Client: The target is a DUF2087 domain-containing protein from Cohnella. The site is rich in arginine and lysine, with prolines and a phenylalanine among them, and it spans both helices and loops. How does a small helical binder cope with so much charge and still find something to pack against?

Target sequence: MNKFEERFPVTDRERSDLIQRFFPKGPDGPLSHIPKKEKRKLVVLRHLADTFEPGKRYTEKEVNEALKARFEDHATLRRNLIDYRFMDREPNGSHYWLRTTDAAERGEPERG

Starting minibinder: SEEEEKEIEALKQELFQLLAEAKSAKEETLMAQMWEDFVDFIEKNAGELSLKEIVEKYKAFVKFMKKFAEEFNAANQ

Co-folded model of the target and the binder:
């Protein structure tokens, strides 16, 4: 869980309902639209981010191809994934990857 | 009450069914957006609405969505 998600806690039931509403053909299918409210947007973006492999580096083309299967405006999705810290990229945009999960998938801070 | 909460859940399942049966991406997107706006209305007014009133709002919304789907598909033939 990243710092944006910590501001908008969501129960497992709420998450399930949101995913069903925004992915009406199933959780692996197309996104109907990008949510207006930030809490809902973060749930959608987390769901999309979780389809990428941790530790794998992607080219921009590979990210675009994955996101085009989910939504026509894949550039907006890609930008949101970066802006909300689900993914990182090199400054020149050559490669993308999931934010590290060394502490846990939940985004809990390491003790230390 | 539990009966009202179960009724709301049943009405939500009707809405999920309508979304799943949408015949075009345009219809689906419009229905999903209207449902998002409806939920916003319910959440904004939750402190002022009884559970019974929320049930009635859901019933009206389901009826509206069914009519929308019929009219949308007729207009886009």
């Amino acid at each position: 869980m990243n710092k944006f998600e910590e501001r908008f806690p969501v129960t497992d039931r709420e998450r399930s309902d949101l995913i069903q509403r925004f992915f009406p053909k199933g959780p692996d299918g197309p996104l109907s639209h990008i949510p207006k409210k930030e809490k809902r947007k973060l749930v959608v973006l987390r769901h999309l981010a979780d389809t990428f492999e941790p530790g794998k580096r992607y080219t921009e083309k590979e990210v675009n191809e994955a996101l085009k299967a989910r939504f026509e405006d894949h550039a907006t999705l890609r930008r949101n994934l970066i802006d909300y810290r689900f993914m990182d990229r090199e400054p020149n945009g050559s490669h993308y990857w999931l934010r590290t999960t060394d502490a846990a998938e939940r985004g809990e801070p390491e003790r230390g | 009450s539990e009966e009202e909460e179960k009724e709301i859940e049943a009405l939500k399942q009707e809405l999920f069914q309508l979304l799943a049966e949408a015949k075009s991406a345009k219809e689906e997107t419009l229905m999903a957006q209207m449902w998002e706006d409806f939920v916003d209305f319910i959440e904004k007014n939750a402190g002022e609405l009884s559970l019974k009133e929320i049930v009635e709002k859901y019933k009206a919304f389901v009826k509206f969505m069914k009519k929308f789907a019929e009219e949308f598909n007729a207009a886009n033939q």

Consultant: The structures here are computed, and every effect on binding comes from a calculation rather than an experiment. In the starting model, the binder's first helix forms salt bridges from Glu9 and Lys12 to the target's Arg13 and Asp17, and lays Phe16 against the target's Gln20 and Arg21. Its second helix runs past the target's loops and presents acidic side chains to the target's Arg40.

Client: What does Glu36Tyr do, in the binder's second helix?

Consultant: Predicted affinity falls. Glu36 packs against the target's Phe22 and Arg40, forms a salt bridge with that arginine, and hydrogen-bonds to the target's His33 and the backbone of Lys36. The tyrosine variant has no reliable placement, so its contacts are unknown. A bulky neutral ring probably cannot stand in for a carboxylate in this polar network.

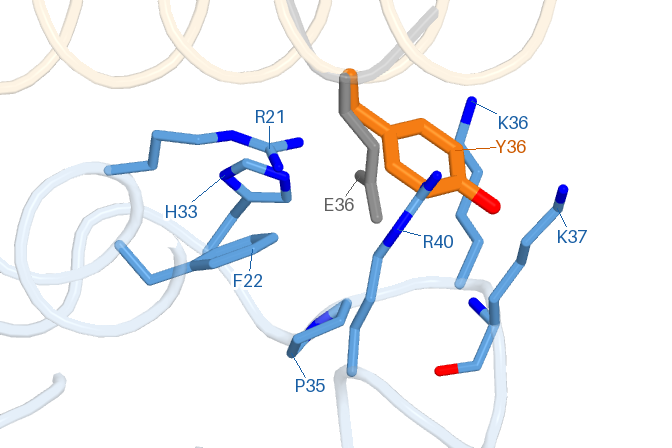
Glu36Tyr is overlaid on the earlier pose near the target's Phe22, His33, Lys36 and Arg40, with the old side chain gray, the new one orange and target residues blue. Dashes in these pictures mark polar contacts in a single prediction; the description keeps to bonds found in a majority of the models.

Client: And Glu28Leu, near the beginning of that helix?

Consultant: It brings a large fall in predicted affinity. Glu28 rests against the target's Pro24 and pairs with its Lys25. Leucine might seem a natural partner for proline, but it gives up the salt bridge, and the model cannot settle on a bound arrangement. Greasiness alone seems insufficient here.

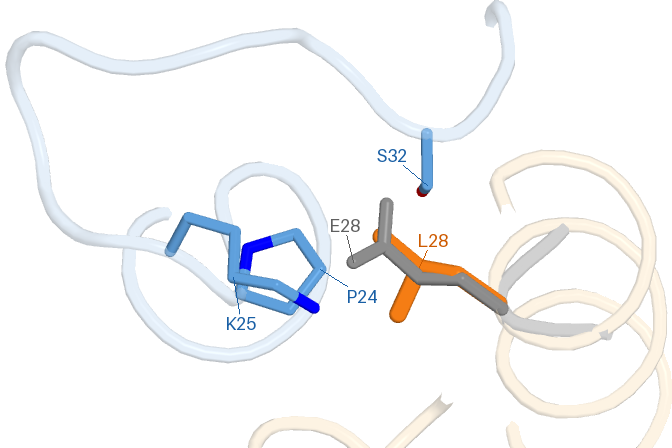
Glu28Leu is superimposed on the earlier pose beside the target's Pro24, Lys25 and Ser32.

Client: What about Ala32Ser together with Val39Trp?

Consultant: With that pair, predicted affinity falls. Both sit in the binder's second helix, where Ala32 only grazes the target's Arg21, Ser32 and His33, and Val39 leans on Arg21. The variant's docking is uncertain. Tryptophan could crowd the arginine, or serine could add a poorly satisfied hydroxyl, and this variant cannot separate the two.

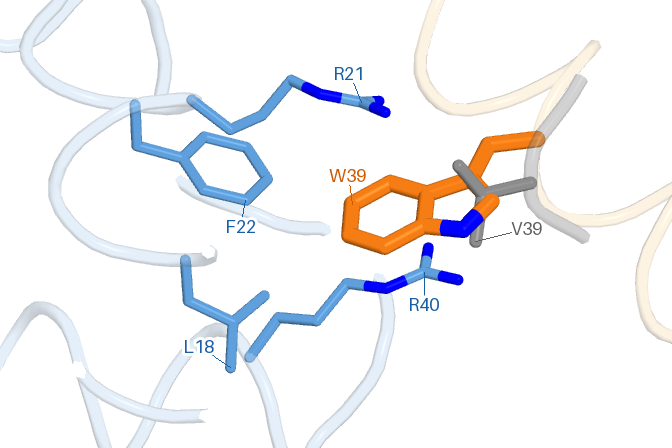
Val39Trp is shown with the target's Leu18, Arg21, Phe22 and Arg40.

Client: How does Ala32Leu fare alone?

Consultant: Predicted affinity falls sharply. Alanine's light touch on the target's Arg21, Ser32 and His33 might suggest a gap to fill, yet leucine leaves no dependable complex. My inference is that the helix lies too close to the target here to accommodate a larger group.

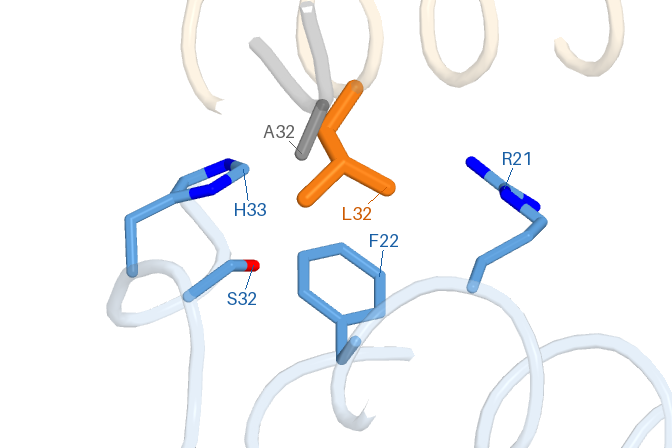
Ala32Leu appears among the target's Arg21, Phe22, Ser32 and His33.

Client: Suppose Leu19Val in the first helix is combined with Glu43Lys in the second.

Consultant: Predicted affinity is about unchanged. Leu19 packs on the target's Pro24 and Glu43 pairs with its Arg40, while neither replacement keeps a consistent contact. The binder also adopts a different pose, so the tie does not show that those contacts are dispensable in the original one. The starting sequence remains the best design so far.

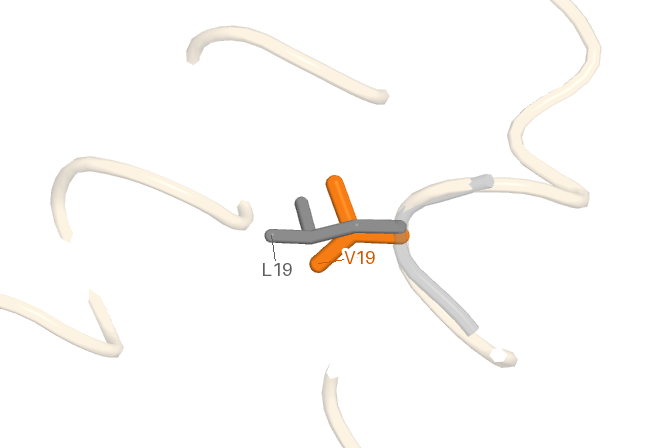
Leu19Val is shown with the old binder laid onto the new pose and no target residue close enough to draw.

Client: What happens with Ala32Lys?

Consultant: There is a fall in predicted affinity, and no trustworthy pose. Lysine is flexible, but far longer than alanine, and it would bring positive charge near the target's Arg21. Crowding or repulsion could be responsible.

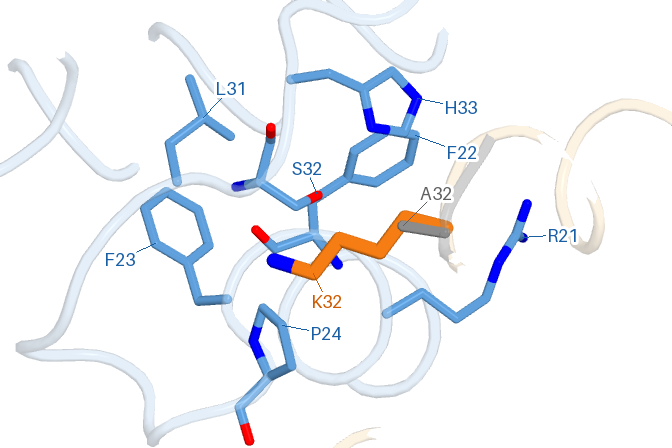
Ala32Lys is overlaid on the earlier pose near the target's Arg21, Phe22, Ser32 and His33.

Client: And Glu28Arg?

Consultant: Predicted affinity rises, making this the best design so far. Arg28 keeps the packing on the target's Pro24 and also lies against its Lys25. The salt bridge gives way to neighboring like charges, and the binder's Ala20 loses its backbone hydrogen bond to Lys25, so the contacts explain the gain only partly. Perhaps arginine's long chain and flat end cover this loop in a way that short, branched leucine cannot.

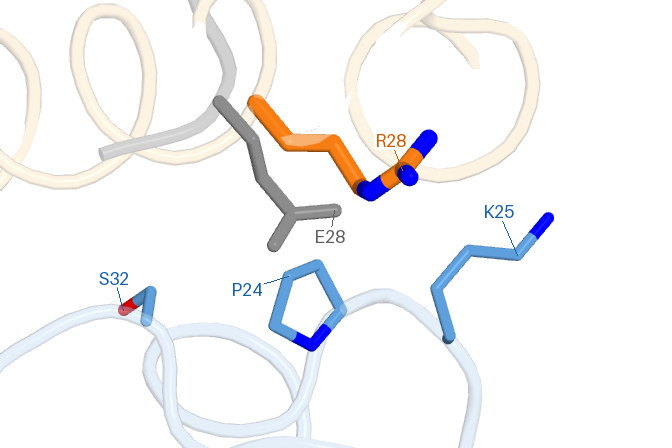
Glu28Arg is shown beside the target's Pro24, Lys25 and Ser32.

Client: With Arg28 in place, what do Ala32Tyr and Asp40Glu do together?

Consultant: They produce a steep fall in predicted affinity. In the best design so far, Asp40 on the second helix forms salt bridges with the target's Lys36, Lys37 and Arg40. Glutamate would move that charge outward, while tyrosine would put a ring where alanine just brushes the target. No convincing pose emerges, and either swap could be the cause.

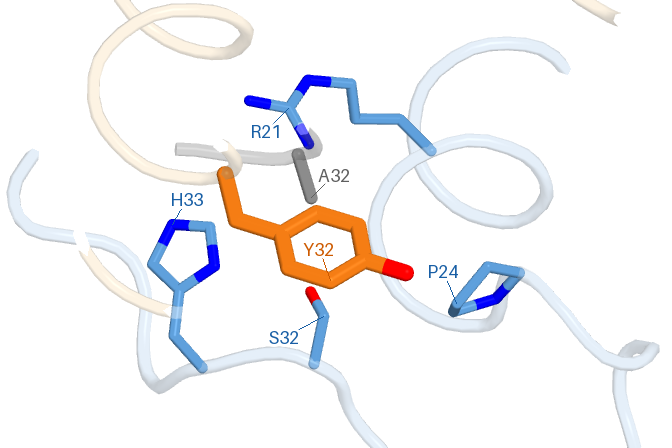
Ala32Tyr appears with the target's Arg21, Pro24, Ser32 and His33.

Client: How about Leu19Arg with Ala32Leu?

Consultant: Predicted affinity falls a long way, and the binder's position becomes uncertain. Arginine replaces the leucine that gives the target's Pro24 a nonpolar partner. But Ala32Leu is already costly alone in the starting design, so this says little about Arg19 itself.

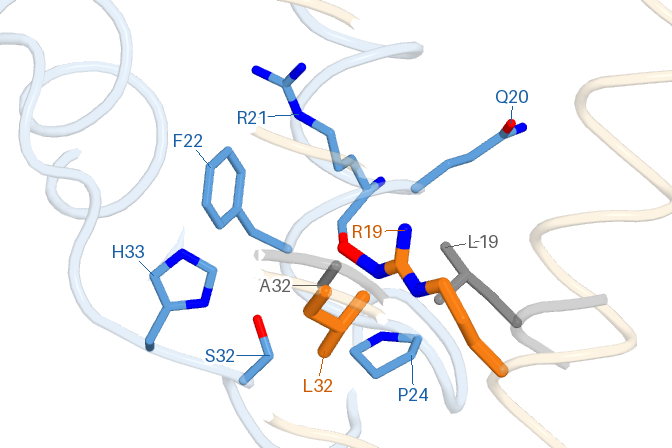
Leu19Arg and Ala32Leu are shown near the target's Gln20, Arg21, Pro24, Ser32 and His33.

Client: And the neighboring swaps Ala32Glu and Gln33Tyr?

Consultant: The fall in predicted affinity is large. The binder's Gln33 packs against the target's His33. In principle tyrosine could stack on that histidine and glutamate could pair with the target's Arg21, but the model offers no firm arrangement supporting either idea. Added bulk may be the trouble, at one position or both.

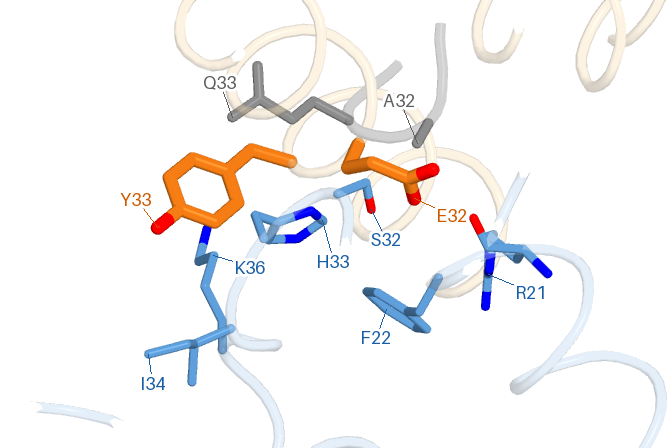
Ala32Glu and Gln33Tyr are drawn with the target's Arg21, Ser32, His33 and Lys36.

Client: What does Val39Phe do by itself?

Consultant: Predicted affinity falls heavily. Valine offers a compact nonpolar surface to the target's Arg21, and with phenylalanine there is no credible docking. Aromatic rings often suit arginine, but they need room. This result and the earlier variant containing Trp39 both fit a shortage of space.

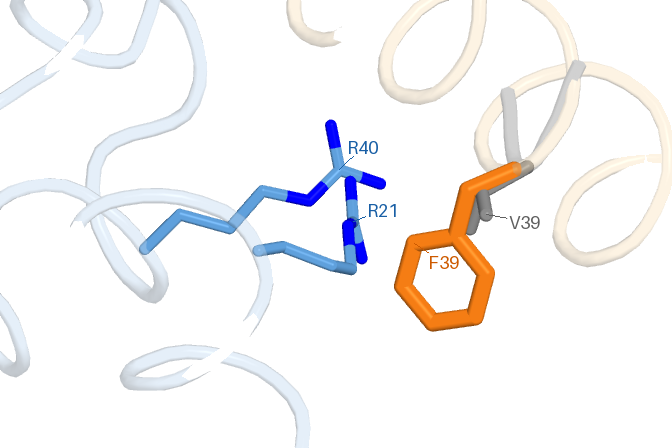
Val39Phe is shown next to the target's Arg21 and Arg40.

Client: What about Ala32Arg?

Consultant: That gives a marked fall in predicted affinity, with no well-defined complex. Arginine would place a long cation where alanine skims the target's Arg21, Ser32 and His33. Since neutral leucine is also unfavorable, size is a simpler common explanation than charge.

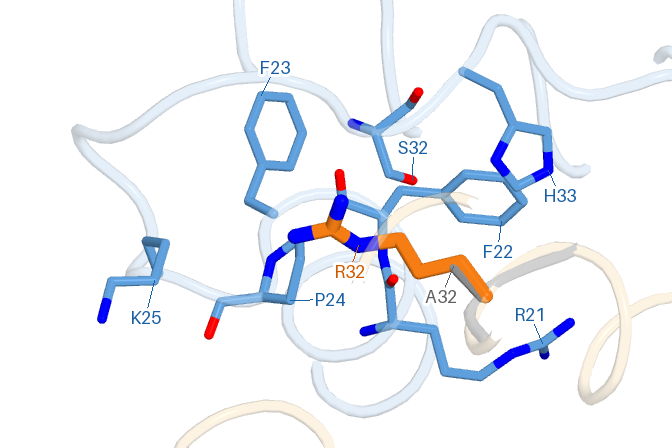
Ala32Arg is superimposed on the earlier pose among the target's Arg21, Phe22, Pro24, Ser32 and His33.

Client: And Asp40Glu on its own?

Consultant: Predicted affinity falls steeply, although the charge is the same. Aspartate reaches the target's Lys36, Lys37 and Arg40, whereas the glutamate variant cannot be placed with confidence. The extra methylene may carry the carboxylate beyond the spot where those partners converge.

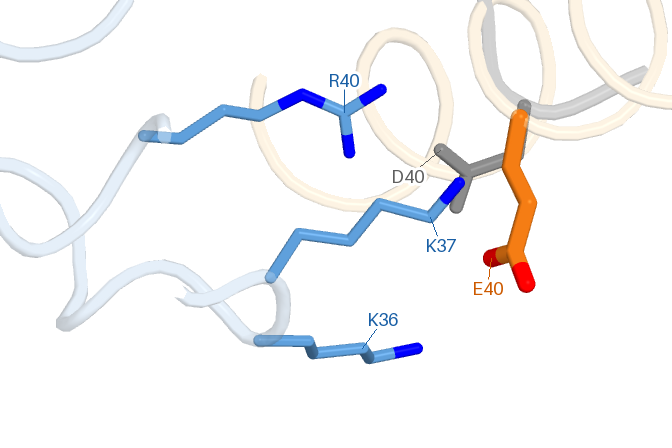
Asp40Glu is shown with the target's Lys36, Lys37 and Arg40.

Client: In the first helix, how does Phe16Tyr fare?

Consultant: It makes predicted affinity fall. In the best design so far, Phe16 packs on the target's Asp17, Gln20 and Arg21. Tyrosine keeps Gln20 and Arg21 but loses Asp17, while elsewhere the binder's Glu36 gains packing on the target's Arg40. The hydroxyl may nudge the ring aside, or shed water without finding a partner.

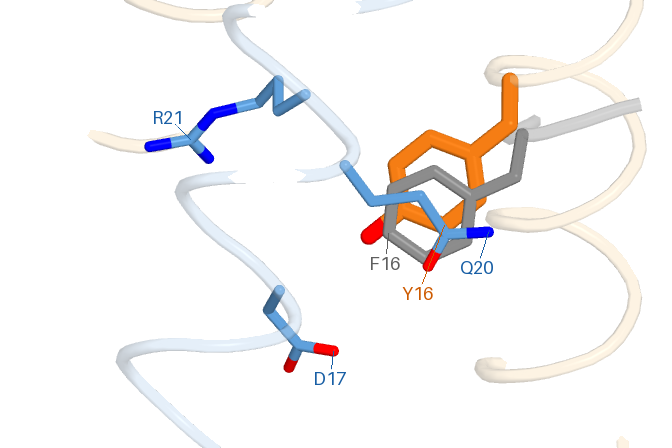
Phe16Tyr appears against the target's Asp17, Gln20 and Arg21.

Client: What happens with Arg28Trp?

Consultant: Predicted affinity rises greatly, and this becomes the best design so far. Tryptophan retains the packing on the target's Pro24 and Lys25, extends it to Pro30, and removes the like-charge pairing. The binder's Ala20 regains its backbone hydrogen bond to Lys25, and its Ala22 adds another. A broad ring suits prolines and the hydrocarbon stem of lysine. Taken with the glutamate, leucine and arginine results, this suggests that reach and flat surface count for more than hydrophobicity alone.

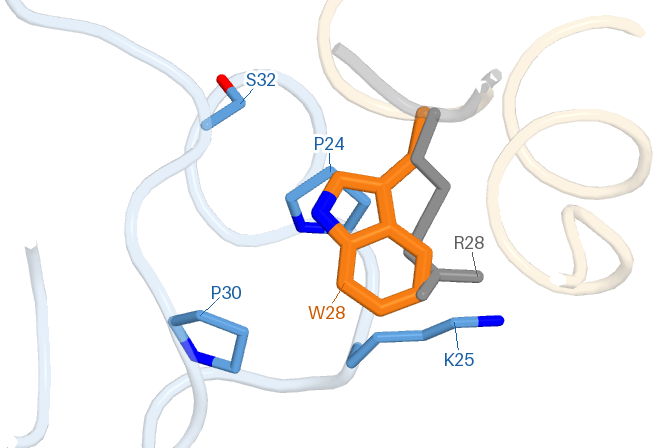
Arg28Trp is shown with the target's Pro24, Lys25, Pro30 and Ser32.

Client: Keeping Trp28, what about Ala32Pro with Glu36Gln?

Consultant: A large fall in predicted affinity follows. Here Glu36 packs on the target's Phe22, hydrogen-bonds to His33 and pairs with Arg40. Glutamine has a similar shape but no charge, and proline in place of Ala32 could kink the helix. The pose is unresolved, and the loss cannot be assigned to either swap.

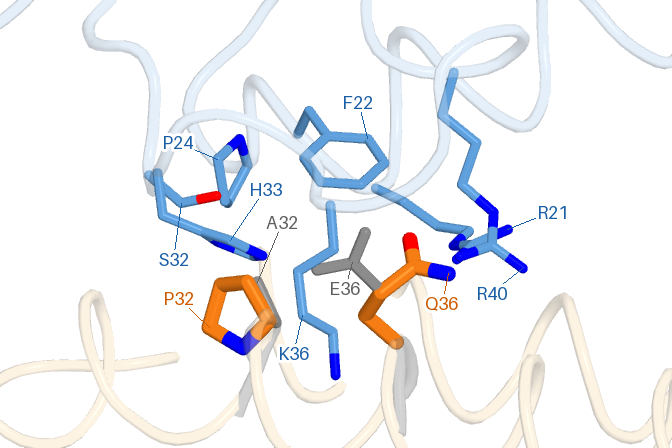
Glu36Gln and Ala32Pro are overlaid on the earlier pose near the target's Arg21, Phe22, His33 and Arg40.

Client: And Glu27Gln with Trp35Tyr?

Consultant: Predicted affinity rises, so both are carried forward. Both lie in the binder's second helix. Position 27 has no stable contact with the target before or after, and Tyr35 packs on the target's Arg21 as tryptophan does. The contacts do not explain the gain, and neither swap can take the credit alone.

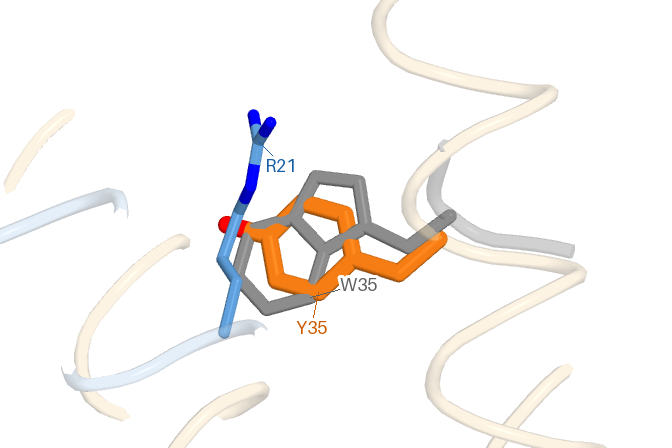
Trp35Tyr is shown against the target's Arg21.

Client: Which design comes out best overall?

Consultant: That one, which differs from the start by Glu27Gln, Glu28Trp and Trp35Tyr. Its predicted affinity is far higher than the starting design's, and its interface is modelled with confidence, though real binding remains unknown.

Final sequence: SEEEEKEIEALKQELFQLLAEAKSAKQWTLMAQMYEDFVDFIEKNAGELSLKEIVEKYKAFVKFMKKFAEEFNAANQ

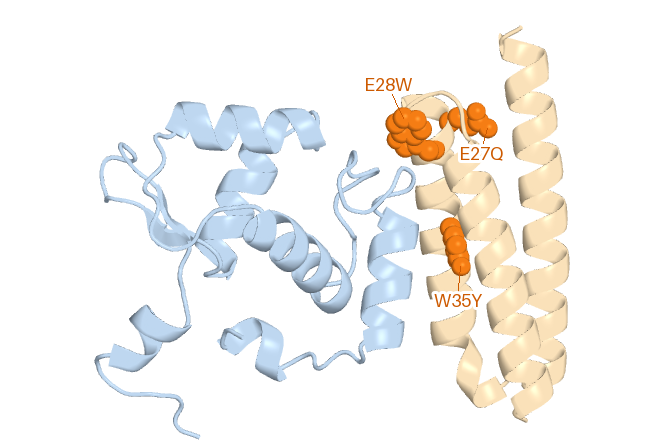
The whole final complex has the target in pale blue, the binder in pale orange and the side chains that differ from the start as orange spheres.

Client: So what does this target want from a binder?

Consultant: The predictions favor a broad aromatic at binder position 28, where tryptophan covers the target's Pro24, Lys25, Pro30 and Ser32, with backbone hydrogen bonds from the binder's Ala20 and Ala22 to Lys25 alongside. Around the target's Arg21, they favor phenylalanine at 16, an aromatic such as tyrosine at 35 and compact valine at 39.

They also favor well-placed acids facing the target's Lys36, Lys37 and Arg40, especially glutamate at 36 and short aspartate at 40. The binder's Asp37 and Glu43 join that network in the final model, and its Glu9 and Lys12 pair with the target's Arg13 and Asp17, though none of these is varied alone.

The predictions argue against leucine at 28, tyrosine at 16 or 36, large rings at 39 and even glutamate at 40. They also favor leaving Ala32 small: it hardly touches the target, yet every variant that replaces it has lower predicted affinity.